Mutating a nanobody against an FeS cluster biogenesis protein

The target was an FeS cluster biogenesis domain-containing protein from Alphaproteobacteria: MSTTLDTTDISLSPSAAAQINEITKAQGSRYLRLSVEGGGCSGFSYKYDLTDEAREDDLRIERDGATVLIDPMSVEFLSGSVIDYVDELIGASFQIKNPNATAACGCGTSFSI

The starting nanobody, numbered sequentially along its chain, was: DVQLVESGGGLVQAGGSLRLSCAASGFTIGSSYMYWGRQAPGKGREWVSGIEPRDGRTAYASSVKGRFTISRDNAKNTLYLQMNNLKPEDTALYYCAKLAILDQLEDYGRFSRYWGQGTQVTVSS

Co-folded model of the target and the binder:
Amino acid sequence: MSTTLDTTDISLSPSAAAQINEITKAQGSRYLRLSVEGGGCSGFSYKYDLTDEAREDDLRIERDGATVLIDPMSVEFLSGSVIDYVDELIGASFQIKNPNATAACGCGTSFSI
Amino acid sequence: DVQLVESGGGLVQAGGSLRLSCAASGFTIGSSYMYWGRQAPGKGREWVSGIEPRDGRTAYASSVKGRFTISRDNAKNTLYLQMNNLKPEDTALYYCAKLAILDQLEDYGRFSRYWGQGTQVTVSS
């Protein structure tokens, strides 16, 4: 019998860190919580919450003073992902560049694995 | 060394039930996020169900919700998956897994996954 080990990461882009710093300062919060929840048109969706609560089991990502917290279940769905913030002509939004996603909803907030 | 050993798979007719077991060693299962995944022939890995460390909150893929139940026995250091009302589409190699959060480095967080060799579940029509 054998057990396989895999090591990977989740990263935070400079533009996303800058935006998190902006919104946390504006709201007086410490952290942005990123979660993956069931639902949405493709089966899973990303959820963003401002919070002061960090949990012992969270994955913690720090960049340029910004802190993102991700619960362990959500971490599994986000292997190798980049948390990005894109500011384009139509509008600006956080985008999760998730290599595990096989389909995305037209709205951009849902995915399937 | 972390080890995860799955058992309890087999051949079962549609509508039947199986209980899978995952014997863990090298760590305390209540201190880690644990989950079951499955892989059908020619397909990628699919997350099935997970149980959070400490408080034991559970979650399920929509395809198995209401039919499968994840649980753990901390005294035996064993994770379980009770599978009821099995369907042919549940046929897969089922594996248990543990997630370990590592120290974050600048601009990213690292984690490791451990998983066993799995136990085959085959559901005939």

All structures and binding effects described here were computed, and none was measured.

1. The first step, Leu99→Phe in CDR3, made predicted binding much weaker. The leucine had rested against Val75 and Glu76 on a target helix, and with phenylalanine the nanobody could not be placed reliably. A rigid aromatic ring may have fitted poorly there. The starting design remained the baseline.

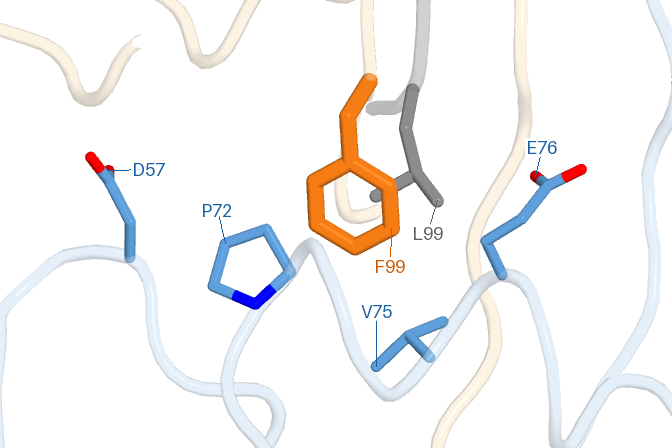
Leu99→Phe is shown near target Asp57, Pro72, Val75 and Glu76, with the old side chain gray, the new one orange and target residues blue. In every panel, a dashed line is a polar contact in that particular model; the text counts only contacts that most of the models share.

2. Ala59→Val in CDR2 was disfavored by the calculation and set aside. The alanine had only grazed target Met73, and the mutant gave no dependable structure of the complex. Perhaps a branched side chain needed more room than this spot offered.

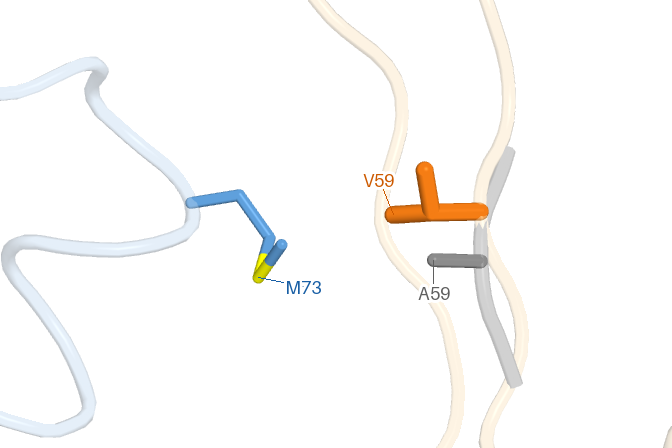
Ala59→Val is shown beside target Met73.

3. Arg113→Asn in CDR3 was predicted to destabilize the complex severely. The arginine had made a backbone hydrogen bond with target Asp6, while its side chain formed salt bridges with target Asp6 and Glu76, linking a strand to the helix. No reliable binding geometry emerged for the mutant, plausibly because a short, neutral asparagine could neither span those acids nor offset their charge.

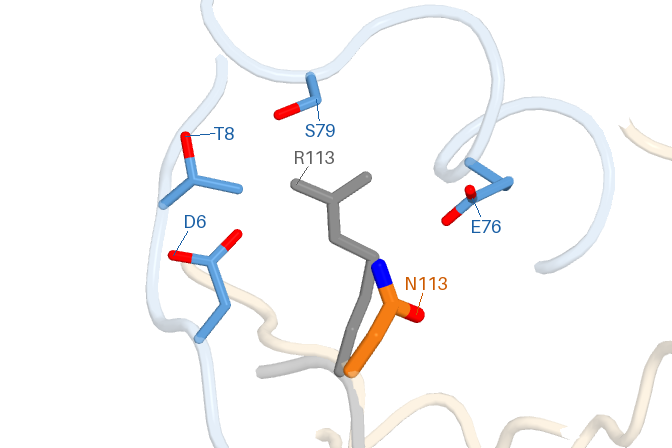
Arg113→Asn, overlaid on the earlier design's pose, is shown with target Asp6, Thr8, Glu76 and Ser79.

4. With Asp107→Asn + Ser112→Arg, both in CDR3, predicted binding was stronger, and the pair entered the baseline. Asn107 gave up a salt bridge to target Arg63 but still lay against it and kept the backbone hydrogen bonds to target Leu12 and Glu62. Arg112 preserved the serine's hydrogen bond to target Thr7 and added contact with target Leu5, which the binder's Trp115 now also reached. The binder's Gln104 lost contact with target Arg60. Better burial of the leucine may have helped, but neither mutation was tried alone.

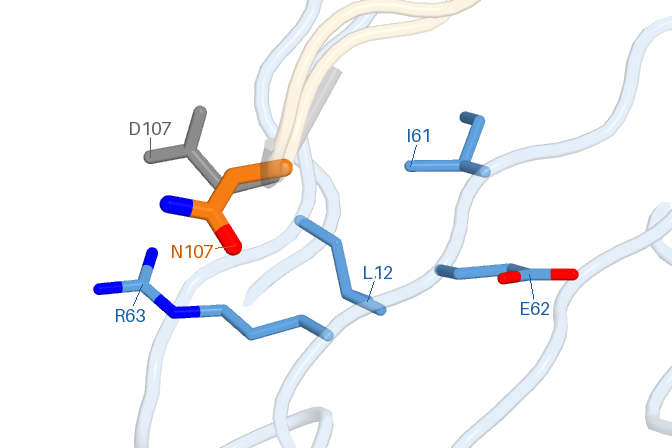
Asp107→Asn is shown with target Leu12, Ile61, Glu62 and Arg63.

5. The calculation strongly disfavored Gln104→Pro in CDR3. In the baseline, the glutamine leaned on Glu62 in a target strand, whereas proline only brushed target Arg60. Proline also restricts the backbone and lacks an amide hydrogen, so the cost may have come from loop shape as well as lost contact.

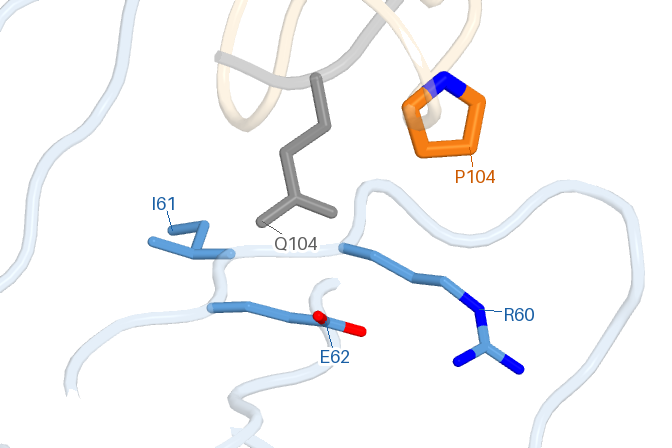
Gln104→Pro is shown beside target Arg60, Ile61 and Glu62.

6. Pro53→Tyr + Arg113→Gly left predicted binding far weaker, with no trustworthy placement of the nanobody. Pro53 in CDR2 had sat against target Asp57 and Pro72, and glycine at 113 had no side chain to bridge target Asp6 and Glu76. The result agreed with step 3 on the value of that arginine, although the tyrosine's share could not be separated.

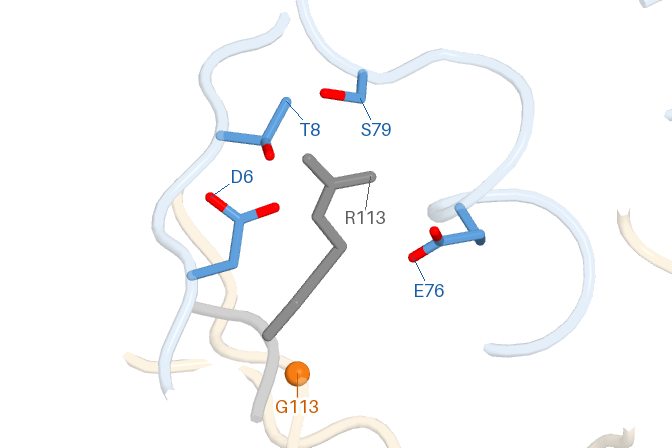
Arg113→Gly is shown with target Asp6, Thr8, Glu76 and Ser79.

7. Arg112→Ala was predicted to destabilize the complex, so arginine stayed. Alanine merely skimmed target Leu5, Asp6 and Thr7, losing the hydrogen bond to the threonine. The binder's Trp115 also let go of target Leu5, while its Gln104 regained target Arg60. This single mutation suggested that the arginine side chain was useful in itself, probably by combining a long stem for packing with hydrogen-bonding groups.

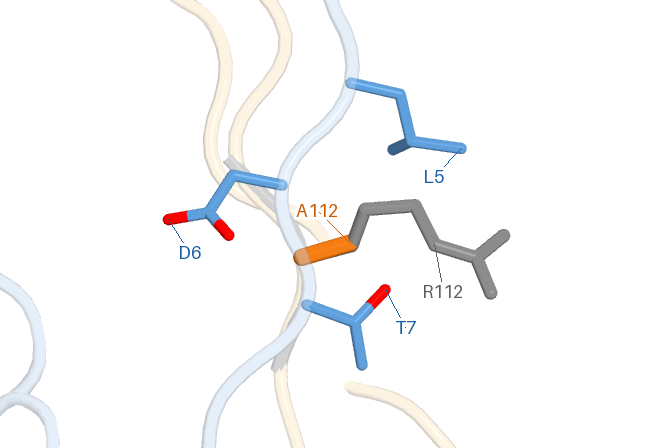
Arg112→Ala is shown alongside target Leu5, Asp6 and Thr7.

8. Ile101→Arg + Arg112→Ile was heavily disfavored by the calculation. Arg101 in CDR3 kept the contact with target Leu59 and added hydrogen bonds to the backbone of target Glu56 and Asp58. Ile112 still touched target Leu5 but lost the bond to target Thr7. The binder's Arg110 gained contact with that threonine and a salt bridge to target Asp9. The added contacts did not account for so large a loss, and either mutation could have caused it.

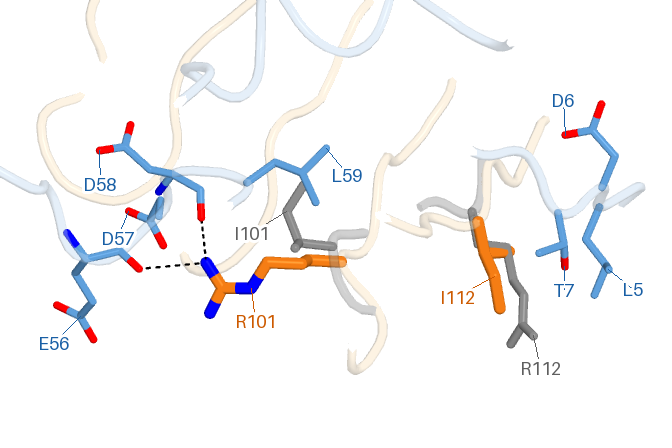
Ile101→Arg + Arg112→Ile is shown with target Leu5 to Thr7 and Glu56 to Leu59.

9. Tyr108→Lys in CDR3 was predicted to stabilize the complex and was carried into the baseline. Lysine lay against target Asp9 and Ser11, just as tyrosine had. Nearby, the binder's Gln104 gained a hydrogen bond to the backbone of target Glu62, while its Asn107 lost one. A positive charge may have suited the neighborhood of the aspartate, although no salt bridge appeared.

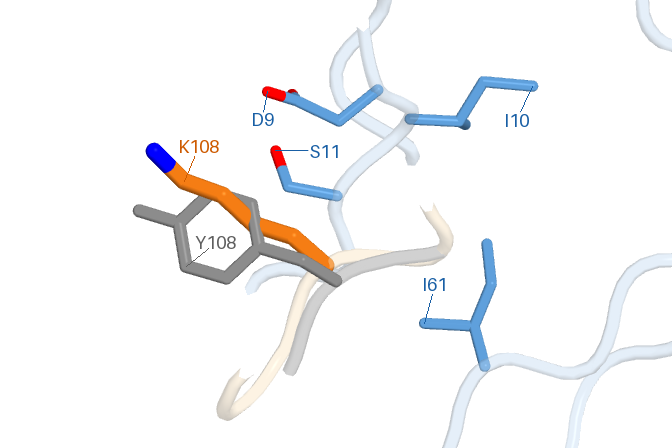
Tyr108→Lys is shown with target Asp9, Ile10, Ser11 and Ile61.

10. Predicted binding became much weaker with Tyr33→Phe + Gln104→Pro. Phe33 in CDR1 preserved the tyrosine's contacts with target Pro72 and Met73. Pro104, however, made no lasting contact, where glutamine had touched target Ile61 and bonded to target Glu62. The binder's Asn107 shifted from target Leu12 and Arg63 to Arg60 and Glu62, and its Leu99 lost target Glu76. Given step 5, the proline was the likelier cause.

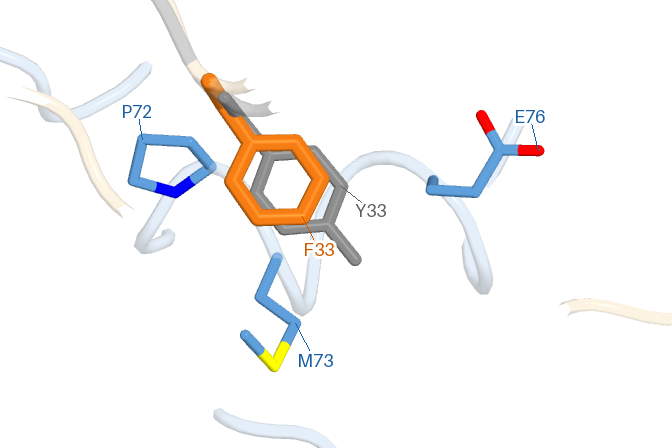
Tyr33→Phe is shown near target Pro72, Met73 and Glu76.

11. Tyr33→Gln + Gln104→His left predicted binding essentially unchanged, and the baseline was retained. Gln33 still met target Pro72 and Met73 and added a hydrogen bond to the methionine's backbone, while the binder's Glu52 also reached that proline. His104 stayed against target Glu62 but lost the hydrogen bond and the contact with target Ile61. Either both mutations were tolerated, or a gain at one offset a loss at the other.

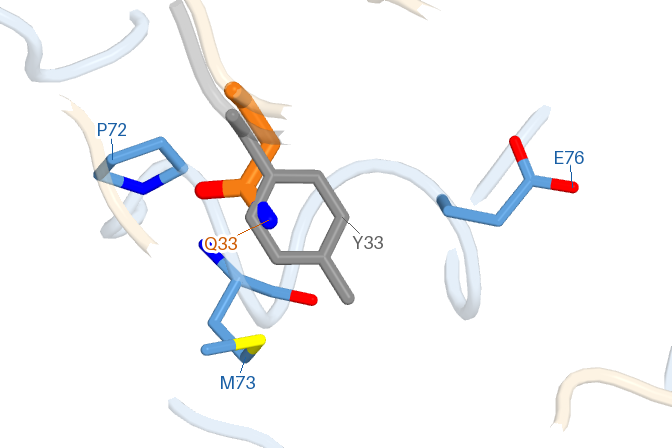
Tyr33→Gln is shown near target Pro72, Met73 and Glu76.

12. Leu99→Gly was predicted to destabilize the complex greatly, and no convincing bound arrangement was found. Glycine removed the side chain that had covered target Val75 and Glu76, and it may also have loosened the loop. Together with step 1, this pointed to a site that needed filling by something of leucine's size and shape.

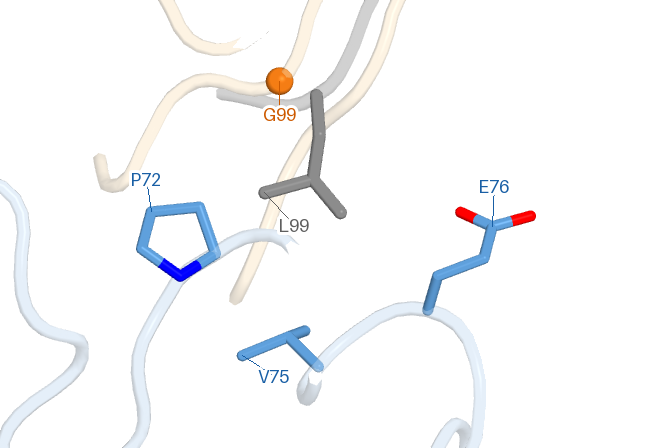
Leu99→Gly is shown with target Pro72, Val75 and Glu76.

13. The charge reversal Glu106→Arg in CDR3 was strongly disfavored by the calculation. Glutamate had made only glancing contact with target Glu62, and arginine found no steady partner. Yet the binder's Gln104 lost its hold on target Ile61 and Glu62, including the hydrogen bond. The damage therefore seemed indirect, perhaps through a change in the loop's conformation.

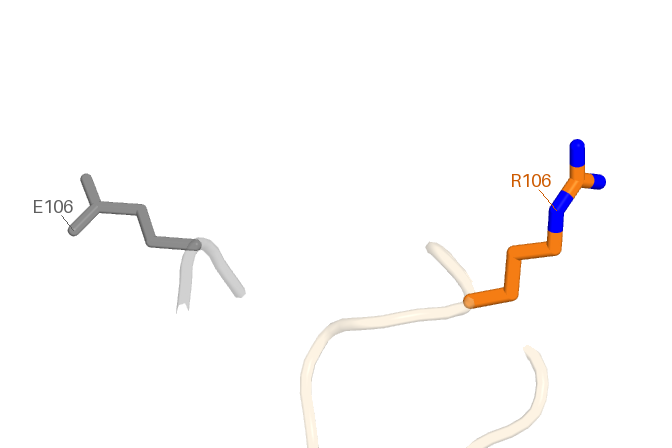
Glu106→Arg is shown with the old binder overlaid on the new pose and no target residue close enough to draw.

14. Leu99→Tyr + Arg112→Gln gave far weaker predicted binding. Tyr99 kept target Val75 but traded Glu76 for Pro72, bonding to its backbone, while the binder's Pro53 lost touch with that proline. Gln112 retained both the contact with target Leu5 and the bond to target Thr7. A new salt bridge from the binder's Glu52 to target Arg55 and a contact from its Phe111 to target Leu59 did not compensate. Steps 1 and 12 cast suspicion on the tyrosine, though removing the charge at 112 may have contributed.

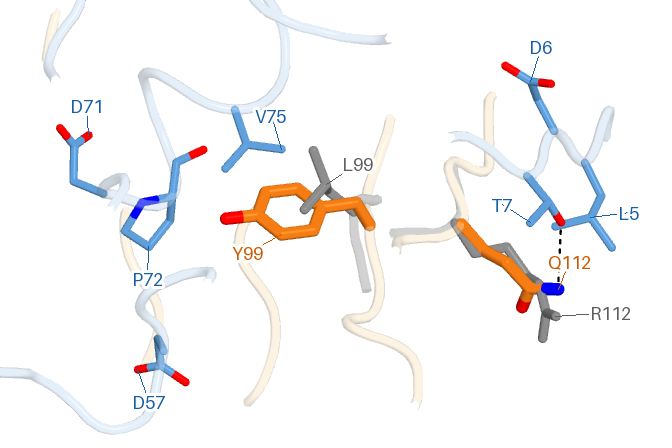
Leu99→Tyr + Arg112→Gln is shown with target residues including Leu5, Thr7, Pro72 and Val75.

15. The calculation disfavored Glu106→Asn + Lys108→Thr. Asn106 had no persistent contact with the target, and Thr108 touched target Asp9 and Ser11 as lysine had, so the contacts explained little. Losing the positive charge near the aspartate was one possible cause, and disturbing the loop at 106 was another.

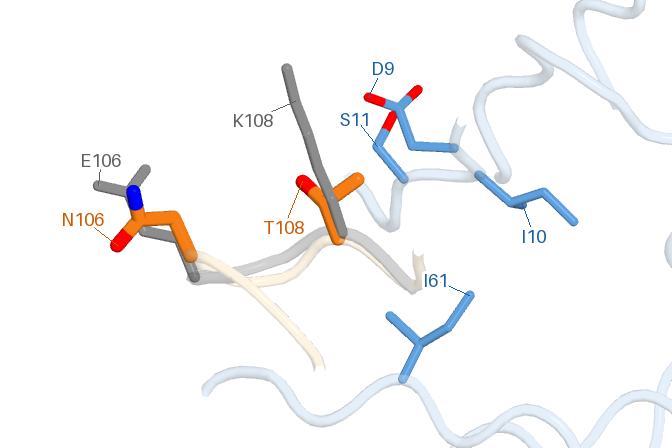
Glu106→Asn + Lys108→Thr is shown with target Asp9, Ile10, Ser11 and Ile61.

16. Tyr33→His was predicted to destabilize the complex sharply. Histidine stayed on target Pro72 and formed a hydrogen bond to target Asp57, but it no longer reached target Met73. The binder's Pro53 came away from target Asp57 and Pro72, and its Lys108 from target Ser11. Since glutamine had kept the methionine contact in step 11 with no net penalty, the lost packing probably outweighed the new bond.

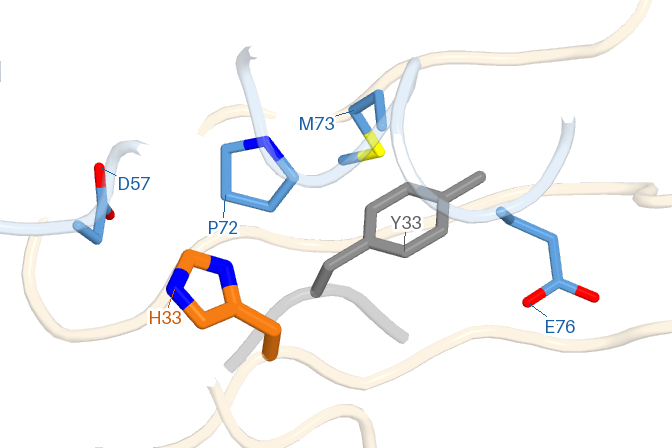
Tyr33→His is shown with target Asp57, Pro72, Met73 and Glu76.

The best design was the baseline reached in step 9, carrying Asp107→Asn + Tyr108→Lys + Ser112→Arg. Its interface was modelled with confidence, and its predicted binding was much stronger than that of the starting nanobody.

Its sequence was: DVQLVESGGGLVQAGGSLRLSCAASGFTIGSSYMYWGRQAPGKGREWVSGIEPRDGRTAYASSVKGRFTISRDNAKNTLYLQMNNLKPEDTALYYCAKLAILDQLENKGRFRRYWGQGTQVTVSS

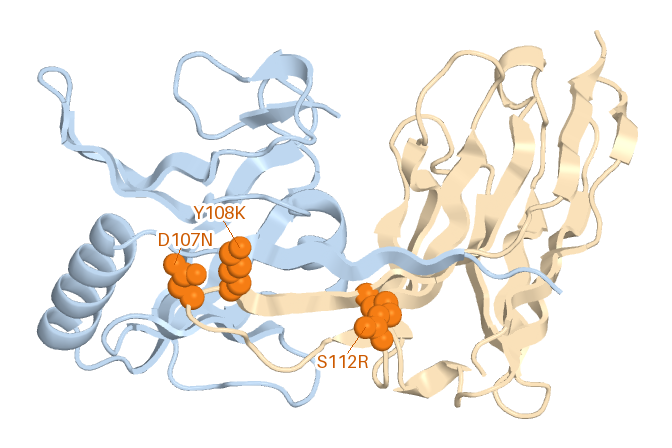
The whole final complex is shown with the target pale blue, the binder pale orange and the side chains that differ from the start as orange spheres.

The predictions favored a binder that ran CDR3 and the following framework along the target's N-terminal strand. The binder's Asn107, Gly109, Phe111, Arg113 and Trp115 paired backbone to backbone with target Leu12, Ile10, Thr8, Asp6 and Thr4, respectively. Along this stretch, the calculation preferred long, positive side chains: arginine at 113 between target Asp6 and Glu76, arginine at 112 over target Leu5 and Thr7, and lysine at 108 beside target Asp9.

Against the target helix, the predictions favored leucine at binder position 99, a small residue at 59, and a side chain at 33 that reached both target Pro72 and Met73. The binder's Tyr35, Trp47 and Phe111 also met this helix, and its Arg54 paired with target Glu56 and Asp57, but these were never varied. At 104, the preference was for a residue such as glutamine that stayed against target Glu62.

The changes to avoid, by these predictions, were glycine or an aromatic ring at 99, histidine at 33, proline at 104, arginine at 106 and the loss of arginine at 113. Positive charge was favored only at particular sites, and extra hydrogen bonds or salt bridges did not by themselves make predicted binding stronger.